Q: The target is a PadR family transcriptional regulator from Eubacteriales.

Target sequence: MDNNKSNFRRGSVELMVLYLLSLRDYYGYELTQILKEQTNGVMDIPVGSLYPALYKLIDAGLISDYKMPAGKRLMRVYYHLEASGKKRLELLLKDYRETHEAINNILNYTGDEEIHE

Starting binder: QLSLEELLRRLVRLRRLRRERRRARARGEDVDDEEDDRITTKFGEDAAQYARRKVAAARAARGGDGDEEEEADAAELYHWEFRRELKRLVDQ

Here is the predicted structure of the unmutated complex.
């Protein structure tokens, strides 16, 4: 991952990968292309750079991988969301939504106390 | 720069260390979660480096270039095969 990218983007990779895999199994190159295209280039991560994140998820048992023949290629490695990964995704989504709201509350703070009626 | 052989030895050591720490946690011993995360992250980065170098060597031996997707698929396959072989070496 590029050293100039914020920790905010790096911390989002787990959430995005788990979410995508909740839709269906994907192979690694597909994941990189979806991440790049759907984020308008913000998440431009080659599969080689995505692998450390995938390994952590596999090691934690949140996803699994398997080989499969596909199209013109001899073999591809697909990733599958496990039951524990679905539970982790639910927790990450809740945390993201709460954190997003909290950040926006601070970003909307003007420094003056306002009176509610 | 580590040779491929040295990198593989480090990966075996890191995986054994992680396994030992998981066992210690299961026994109720005090295990630093941040250190576990650092070990796992380092392992993933080194495994990716190993796979990139294996893909590059295979490409050079073939004398031809694959497109971006073909090279990504090859790297993923090396990661998959490597993890199985590494598990075998660690379990010996």
């Amino acid at each position: 991952m590029d050293n100039n990218k914020s920790n905010f983007r790096r911390g989002s990779v787990e959430l995005m990968v788990l979410y995508l895999l909740s839709l269906r199994d994907y192979y690694g190159y597909e994941l990189t292309q979806i991440l790049k295209e759907q984020t308008n280039g913000v998440m431009d991560i080659p599969v080689g750079s995505l692998y450390p994140a995938l390994y952590k998820l596999i090691d934690a048992g949140l996803i699994s991988d398997y080989k499969m023949p596909a199209g013109k290629r001899l073999m591809r490695v697909y990733y599958h969301l496990e039951a524990s990964g679905k539970k982790r995704l639910e927790l990450l989504l809740k945390d993201y939504r709460e954190t997003h709201e909290a950040i926006n509350n601070i970003l909307n703070y003007t420094g003056d106390e306002e009176i509610h009626e | 720069q580590l040779s491929l052989e040295e990198l593989l030895r480090r990966l075996v050591r890191l995986r054994r260390l992680r396994r030992e720490r998981r066992r210690a946690r299961a026994r109720g011993e005090d295990v630093d979660d941040e250190e576990d995360d650092r070990i796992t992250t380092k392992f993933g980065e080194d495994a990716a480096q190993y796979a990139r170098r294996k893909v590059a060597a295979a490409r050079a031996a073939r004398g031809g270039d694959g497109d971006e997707e073909e090279e990504a698929d090859a790297a993923e396959l090396y990661h998959w095969e490597f993890r199985r072989e590494l598990k075998r070496l660690v379990d010996q």

A: Every structure and every effect on binding here comes from computation, not from experiment.

Q: The first design makes R22E, E68D and R83Y. In the binder, Arg22 pairs with the target's Asp59, Glu68 lies against its Tyr29, and Arg83 rests on its Tyr55 and Ile58 while pairing with its Asp65. Where does this stand in predicted binding?

A: Far behind the start, which remains the parent sequence. No reliable complex emerges. Removing positive charges from beside the target's aspartates is a plausible cause.

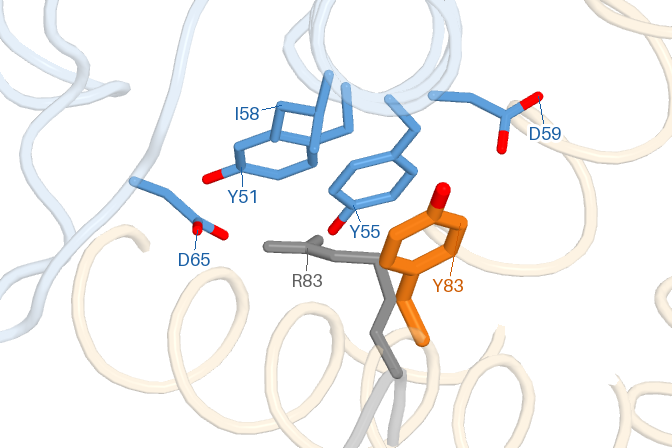
R83Y beside the target's Tyr55, Ile58 and Asp65, with the old side chain gray, the new one orange and target residues blue. Only one of the repeated predictions is pictured each time, with dashes for its possible hydrogen bonds; the text follows the consensus of the predictions, so the two can differ.

Q: Next come A47Q, D67A and D73L. Only Asp73 has a steady contact, a salt bridge to the target's Arg76. Does predicted binding drop?

A: No, it holds about steady, and the parent stays. Leu73 lies against the target's Tyr27, Leu74 and Arg76, so nonpolar contact may make up for the lost bridge. Gln47 just grazes the target's Tyr55.

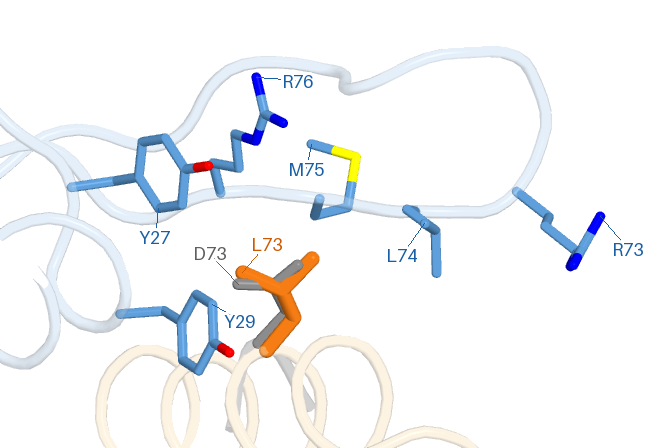
D73L near the target's Tyr27, Leu74 and Arg76.

Q: Take E69K, A72L and R83K. Glu69 hydrogen bonds to the target's Tyr27, touches its Tyr29 and pairs with its Arg76. Ala72 meets its Tyr29 and Val47, and Arg83 bridges to its Asp65. Do these weaken or strengthen the modelled association?

A: They weaken it greatly, leaving no trustworthy placement. Lys69 would face the target's Arg76 with a like charge, though the other edits may contribute.

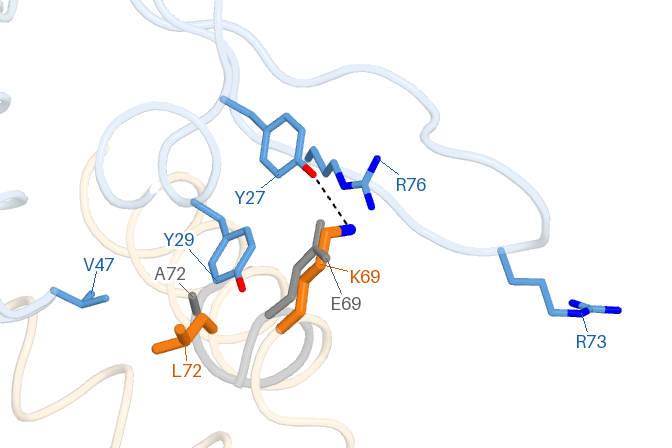
E69K and A72L near the target's Tyr27, Tyr29, Val47 and Arg76.

Q: A47K changes a residue with no steady contact, while E69W and R83M replace the partners of the target's Arg76 and Asp65. How does the prediction compare with the parent sequence?

A: It is far behind, and the binder's position is uncertain. Neither tryptophan nor methionine can form a salt bridge, which probably matters here.

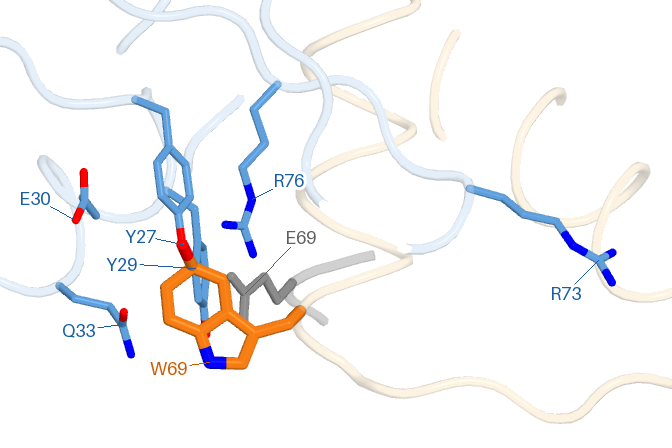
E69W near the target's Tyr27, Tyr29 and Arg76.

Q: Consider R18K, H79F and E81D. Arg18 pairs with the target's Asp59, His79 leans on its Tyr51, and Glu81 has no regular partner. Does computed binding fall?

A: No, it climbs, and this becomes the parent sequence. Lys18 keeps the bridge, Phe79 meets the target's Tyr55, and Asp81 pairs with its Lys67. A less polar ring among tyrosines and an added charge pair could both help, but their shares are unknown.

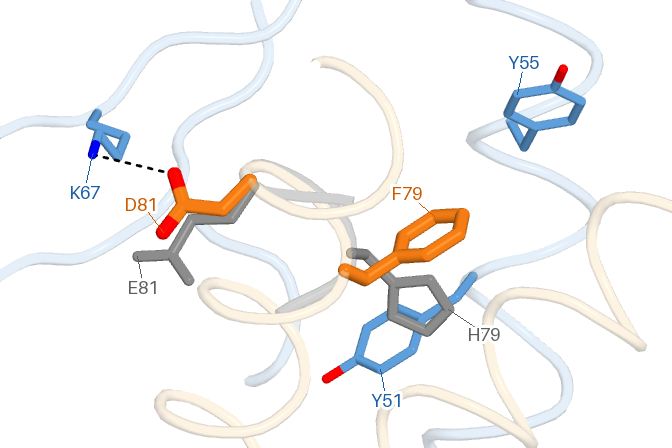
H79F and E81D with the target's Tyr51, Tyr55 and Lys67.

Q: Now E45D, W80I and R83P. Glu45 touches the target's Pro52, Trp80 covers its Asp65, Lys67 and Val77, and Arg83 reaches its Tyr55 and Asp65. Is the association expected to be weaker or stronger?

A: Much weaker, with no dependable binding mode. Proline removes the charge at 83 and probably distorts the binder's third helix.

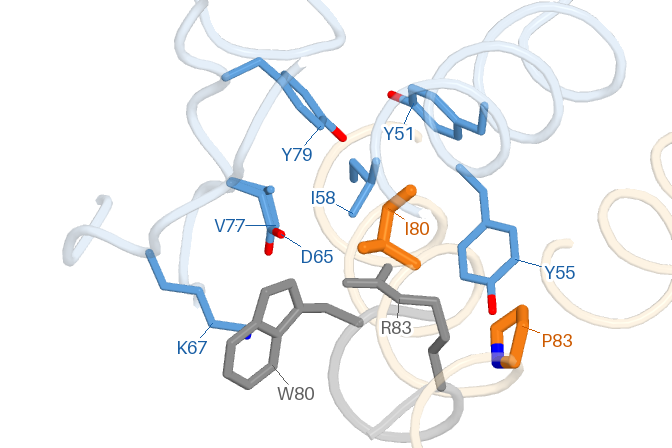
W80I and R83P near the target's Tyr55, Asp65, Lys67 and Val77.

Q: What about R52H, E69W and E76W? Arg52 brushes the target's Gly48, and Glu69 engages its Tyr27, Tyr29 and Arg76. Glu76 hydrogen bonds to its Tyr79 and Gly28 backbone, beside its Tyr51 and Val77. Where does the prediction put this design?

A: Behind the parent, without a credible complex. The bulky tryptophans may crowd sites where the glutamates made polar contacts.

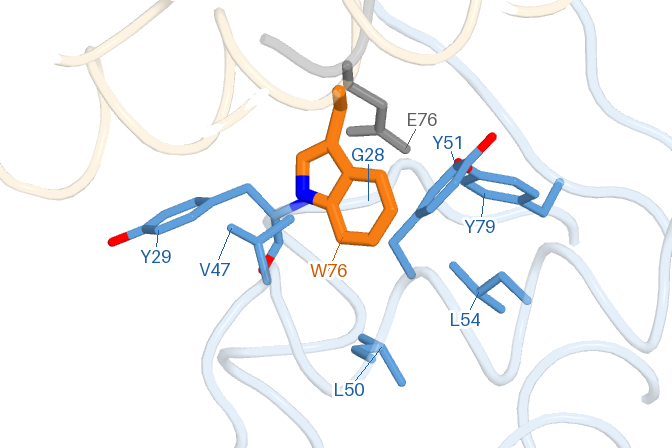
E76W among the target's Gly28, Tyr51 and Tyr79.

Q: A72M comes alone. Ala72 touches the target's Tyr29 and Val47, and its backbone hydrogen bonds to the target's Tyr51. Does predicted binding drop?

A: No, it rises, and Met72 enters the parent sequence. It reaches the target's Gly28 and Thr32 as well as Tyr29 and Val47, while the binder's Glu76 leaves the target's Tyr51. The flexible, nonpolar chain seems to fill space that alanine leaves open in this design.

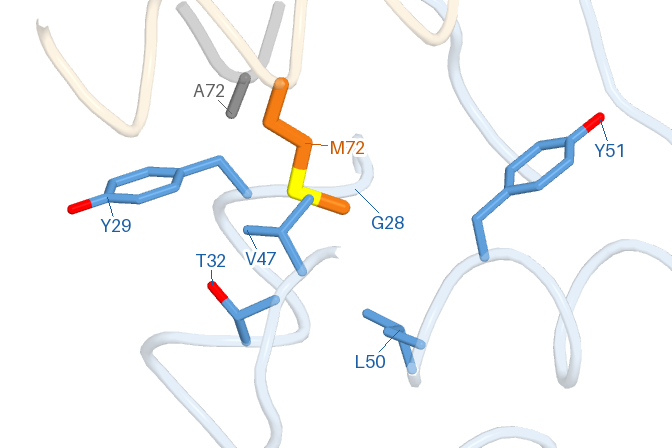
A72M with the target's Gly28, Tyr29, Thr32 and Val47.

Q: Then E68M, E76N and R83Q. Glu68 rests against the target's Tyr29 and Val47, Glu76 touches its Val77 and bonds to its Tyr79, and Arg83 pairs with its Asp65. Do they loosen or tighten the modelled association?

A: They loosen it sharply, and no arrangement is convincing. Every edit removes a charge, with the lost bridge to the target's Asp65 one likely cost.

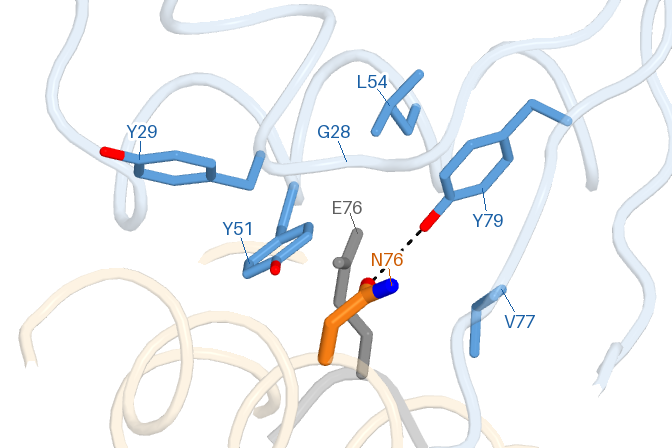
E76N near the target's Tyr51, Val77 and Tyr79.

Q: Take G44E, E76M and D81F. Gly44 skims the target's Tyr51, Pro52 and Tyr55, Glu76 bonds to its Tyr79, and Asp81 pairs with its Lys67. Where does this fall in predicted binding?

A: Far behind. Glu44 meets the target's Pro52 and Tyr55, Met76 shifts to its Gly28 and Leu50, and Phe81 finds no steady partner. The binder's Asp37 and Thr40 also lose close contact with the target's Lys56. The new contacts apparently cannot replace the lost hydrogen bond and salt bridge.

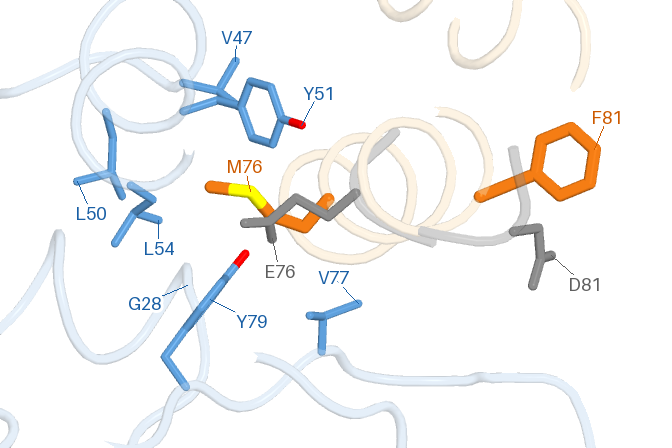
E76M and D81F, shown with the target's Gly28, Leu50 and Tyr79.

Q: Next are L14N, E69Y and R83K. Leu14 only grazes the target's Tyr55, while Glu69 and Arg83 bridge to its Arg76 and Asp65. Does computed binding decline?

A: Yes, steeply, and the binder has no reliable placement. Tyrosine gives up the charge at 69. Lysine keeps the charge at 83 but lacks arginine's broad hydrogen-bonding tip, so either could be responsible.

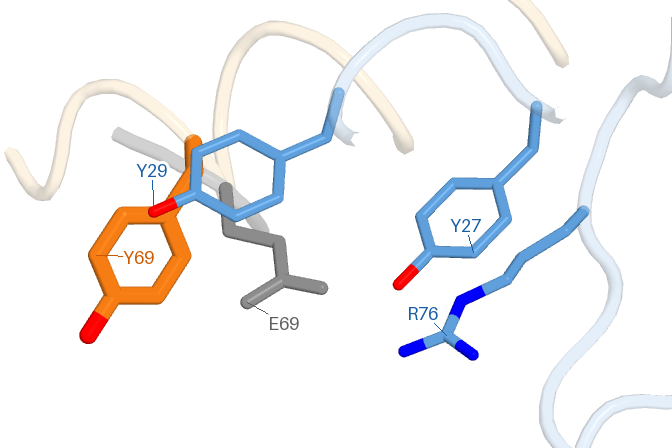
E69Y near the target's Tyr27, Tyr29 and Arg76.

Q: Here E76N is the only edit, replacing the glutamate that touches the target's Val77 and bonds to its Tyr79. Is the predicted association weaker or stronger?

A: Weaker, so the parent stays. Asn76 sits against the target's Tyr51 and Val77 but makes no bond to Tyr79. In these surroundings the shorter side chain may not reach it.

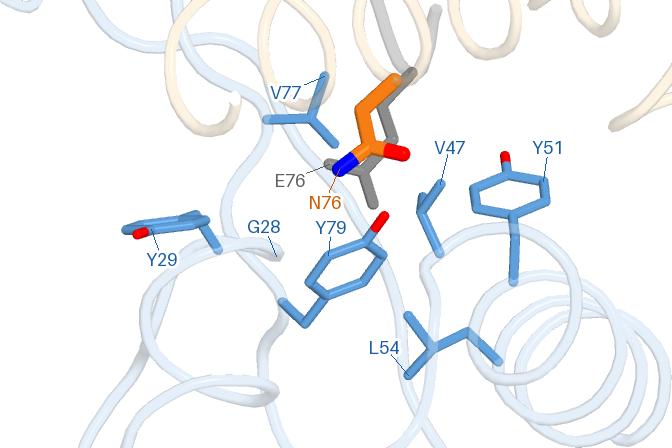
E76N with the target's Tyr51, Val77 and Tyr79.

Q: Consider E45N, F79W and R83L. Glu45 touches the target's Pro52, Phe79 lies against its Tyr51 and Tyr55, and Arg83 meets its Tyr55 and Asp65. How does this compare with the parent in the predictions?

A: It trails far behind, with no believable complex. Leucine cannot pair with the target's Asp65, and tryptophan may be too large beside the tyrosines.

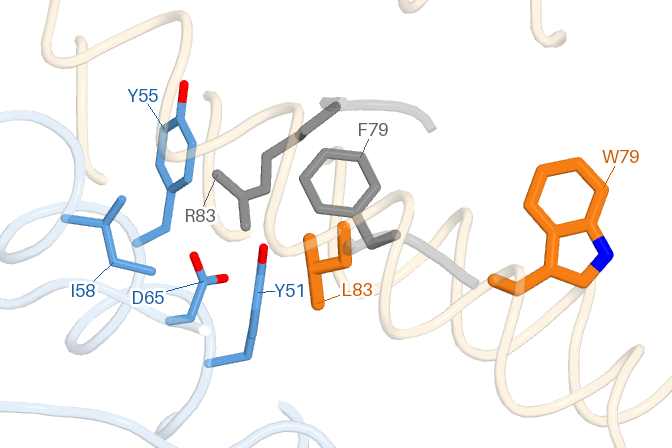
R83L and F79W, laid onto the earlier design's pose, near the target's Tyr51, Tyr55 and Asp65.

Q: Now G44A, L77V and W80T. Gly44 skims the target's Tyr51, Pro52 and Tyr55, and the binder's Leu77 meets the target's Lys67, Met75 and Val77. Trp80 covers the target's Asp65, Lys67 and Val77 and bonds to the Asp65 backbone. Does predicted binding drop?

A: No, it improves, and all these edits join the parent sequence. Ala44 settles against the target's Pro52 and Tyr55, the new valine lies along its Met75, Arg76 and Val77, and Thr80 hydrogen bonds to its Asp65. The binder's Arg84 also gains a bridge to that aspartate, and Thr41 bonds to the target's Lys56, although Glu76 loses contact with the target's Tyr79. Smaller side chains may seat the third helix better on the target's strands, and alanine may steady the second helix, but no edit is isolated.

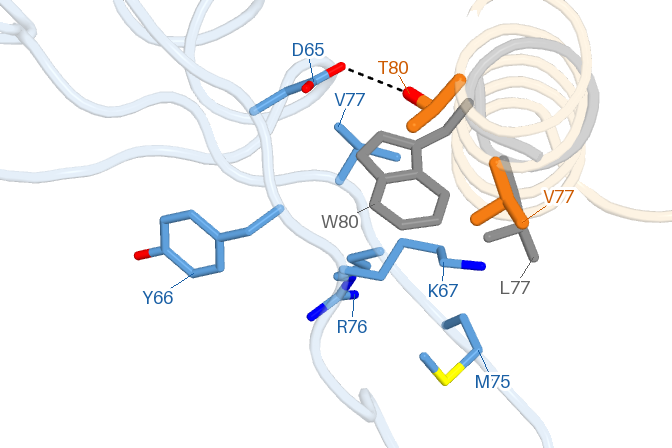
L77V and W80T beside the target's Asp65, Lys67, Met75 and Val77.

Q: Then R21N, M72A and E76N. Arg21 has no steady contact, Met72 reaches the target's Gly28, Tyr29, Thr32 and Val47, and Glu76 now touches just its Val77. Do these weaken or strengthen the modelled association?

A: They strengthen it, giving a new parent sequence. Ala72 keeps only the target's Tyr29, and Asn21 stays off the interface. Asn76 touches the target's Val47 and Val77 and hydrogen bonds to its Tyr79, while the binder's Arg52 bonds to the target's Gly48 backbone. Asparagine was unfavorable beside Met72, so the smaller residues at 72 and 80 may let it approach more closely.

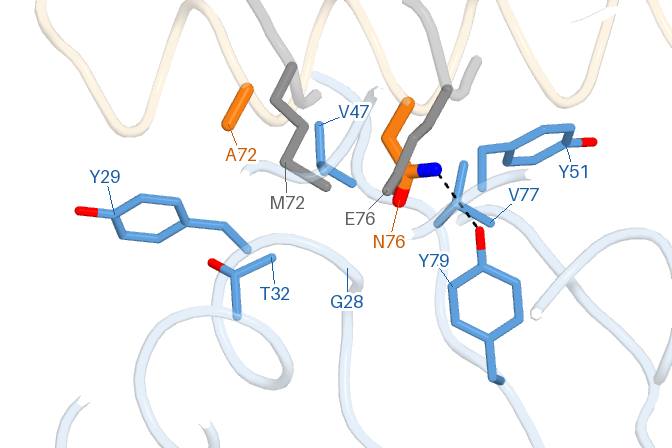
E76N and M72A with the target's Tyr29, Val47, Val77 and Tyr79.

Q: What about T41S, A48M and D65N? Thr41 lies against and bonds to the target's Lys56, Ala48 touches its Pro52, and the binder's own Asp65 has no steady contact. Where does the prediction place this design?

A: Behind the parent. Ser41 keeps the hydrogen bond, and Met48 spreads over the target's Gly48, Tyr51 and Pro52. However, the binder's Arg52 loses the target's Gly48, and Phe43 loses its contact with the target's Tyr55. Methionine may be displacing its neighbors.

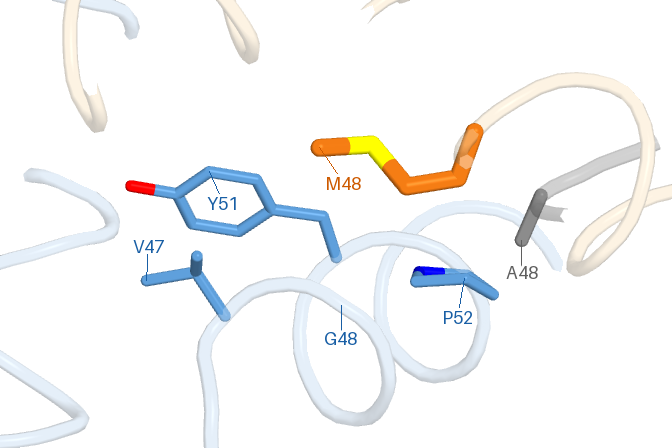
A48M against the target's Gly48, Tyr51 and Pro52.

Q: N76E alone replaces the asparagine that touches the target's Val47 and Val77 and bonds to its Tyr79. Does computed binding fall?

A: Yes, by a lot. Yet Glu76 keeps the Tyr79 bond, adds one to the target's Gly28 backbone and touches its Tyr51, so the contacts do not explain the loss. Glutamate did better than asparagine in an earlier parent, suggesting that the preference depends on the surrounding residues.

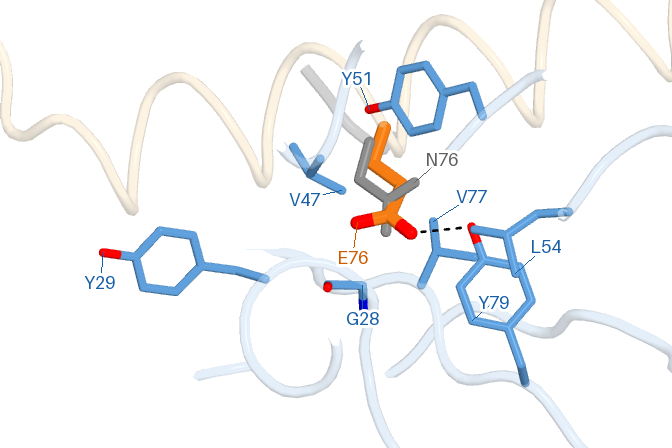
N76E among the target's Gly28, Tyr51, Val77 and Tyr79.

Q: Take D37E, D73N and R83I. Asp37 pairs with the target's Lys56 and Asp73 with its Arg76. Arg83 bonds to its Tyr51, rests on its Tyr55 and Ile58, and pairs with its Asp65. Is the association predicted to weaken or strengthen?

A: It weakens, and the parent stays. Glu37 keeps its bridge, but Asn73 touches only the target's Leu74, and Ile83 only its Tyr55. The lost charge pairs are the likely cost.

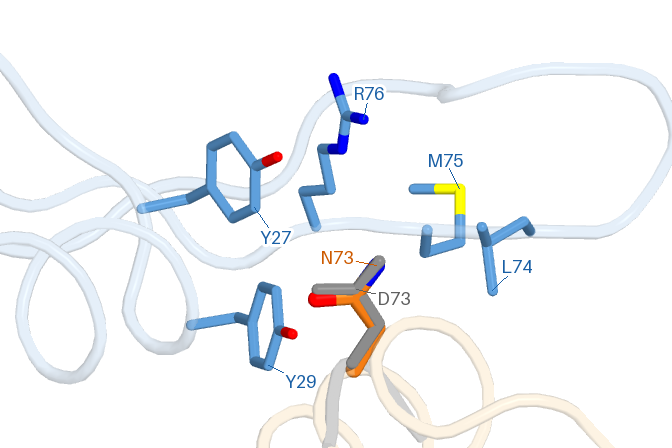
D73N near the target's Leu74 and Arg76.

Q: Which design is best overall?

A: The one from R21N, M72A and E76N, predicted to bind far better than the start, with a confidently modelled interface. It carries R18K, R21N, G44A, E76N, L77V, H79F, W80T and E81D.

Final sequence: QLSLEELLRRLVRLRRLKRENRRARARGEDVDDEEDDRITTKFAEDAAQYARRKVAAARAARGGDGDEEEEADAANVYFTDFRRELKRLVDQ

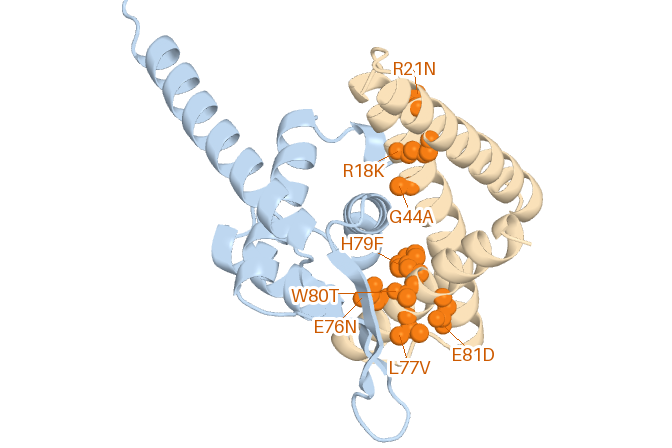
The final complex, with the target pale blue, the binder pale orange and side chains that differ from the start as orange spheres.

Q: What does this target want from a binder?

A: The predictions favor matched charges along the binder's third helix: Glu69 and Asp73 facing the target's Arg76, Asp81 facing its Lys67, and Arg83 and Arg84 facing its Asp65. Every design that replaces Glu69 or Arg83 does worse, though neither is changed alone. Position 73 appears to tolerate leucine.

Between these charges, the favored side chains are compact: alanine at 72, valine at 77, threonine at 80 and, in that setting, asparagine at 76 bonding to the target's Tyr79. Methionine at 72 helps in an earlier setting, so 72 and 76 are best chosen together. Phenylalanine at 79 suits the target's Tyr51.

On the second helix, the predictions favor alanines at 44 and 48 against the target's Pro52, Phe43 on its Tyr55, Asp37 and Thr41 at its Lys56, and Arg52 at its Gly48 backbone. They argue against removing the charges at 69 and 83, adding bulk at 48 or 76, and assuming that extra contacts make a better design.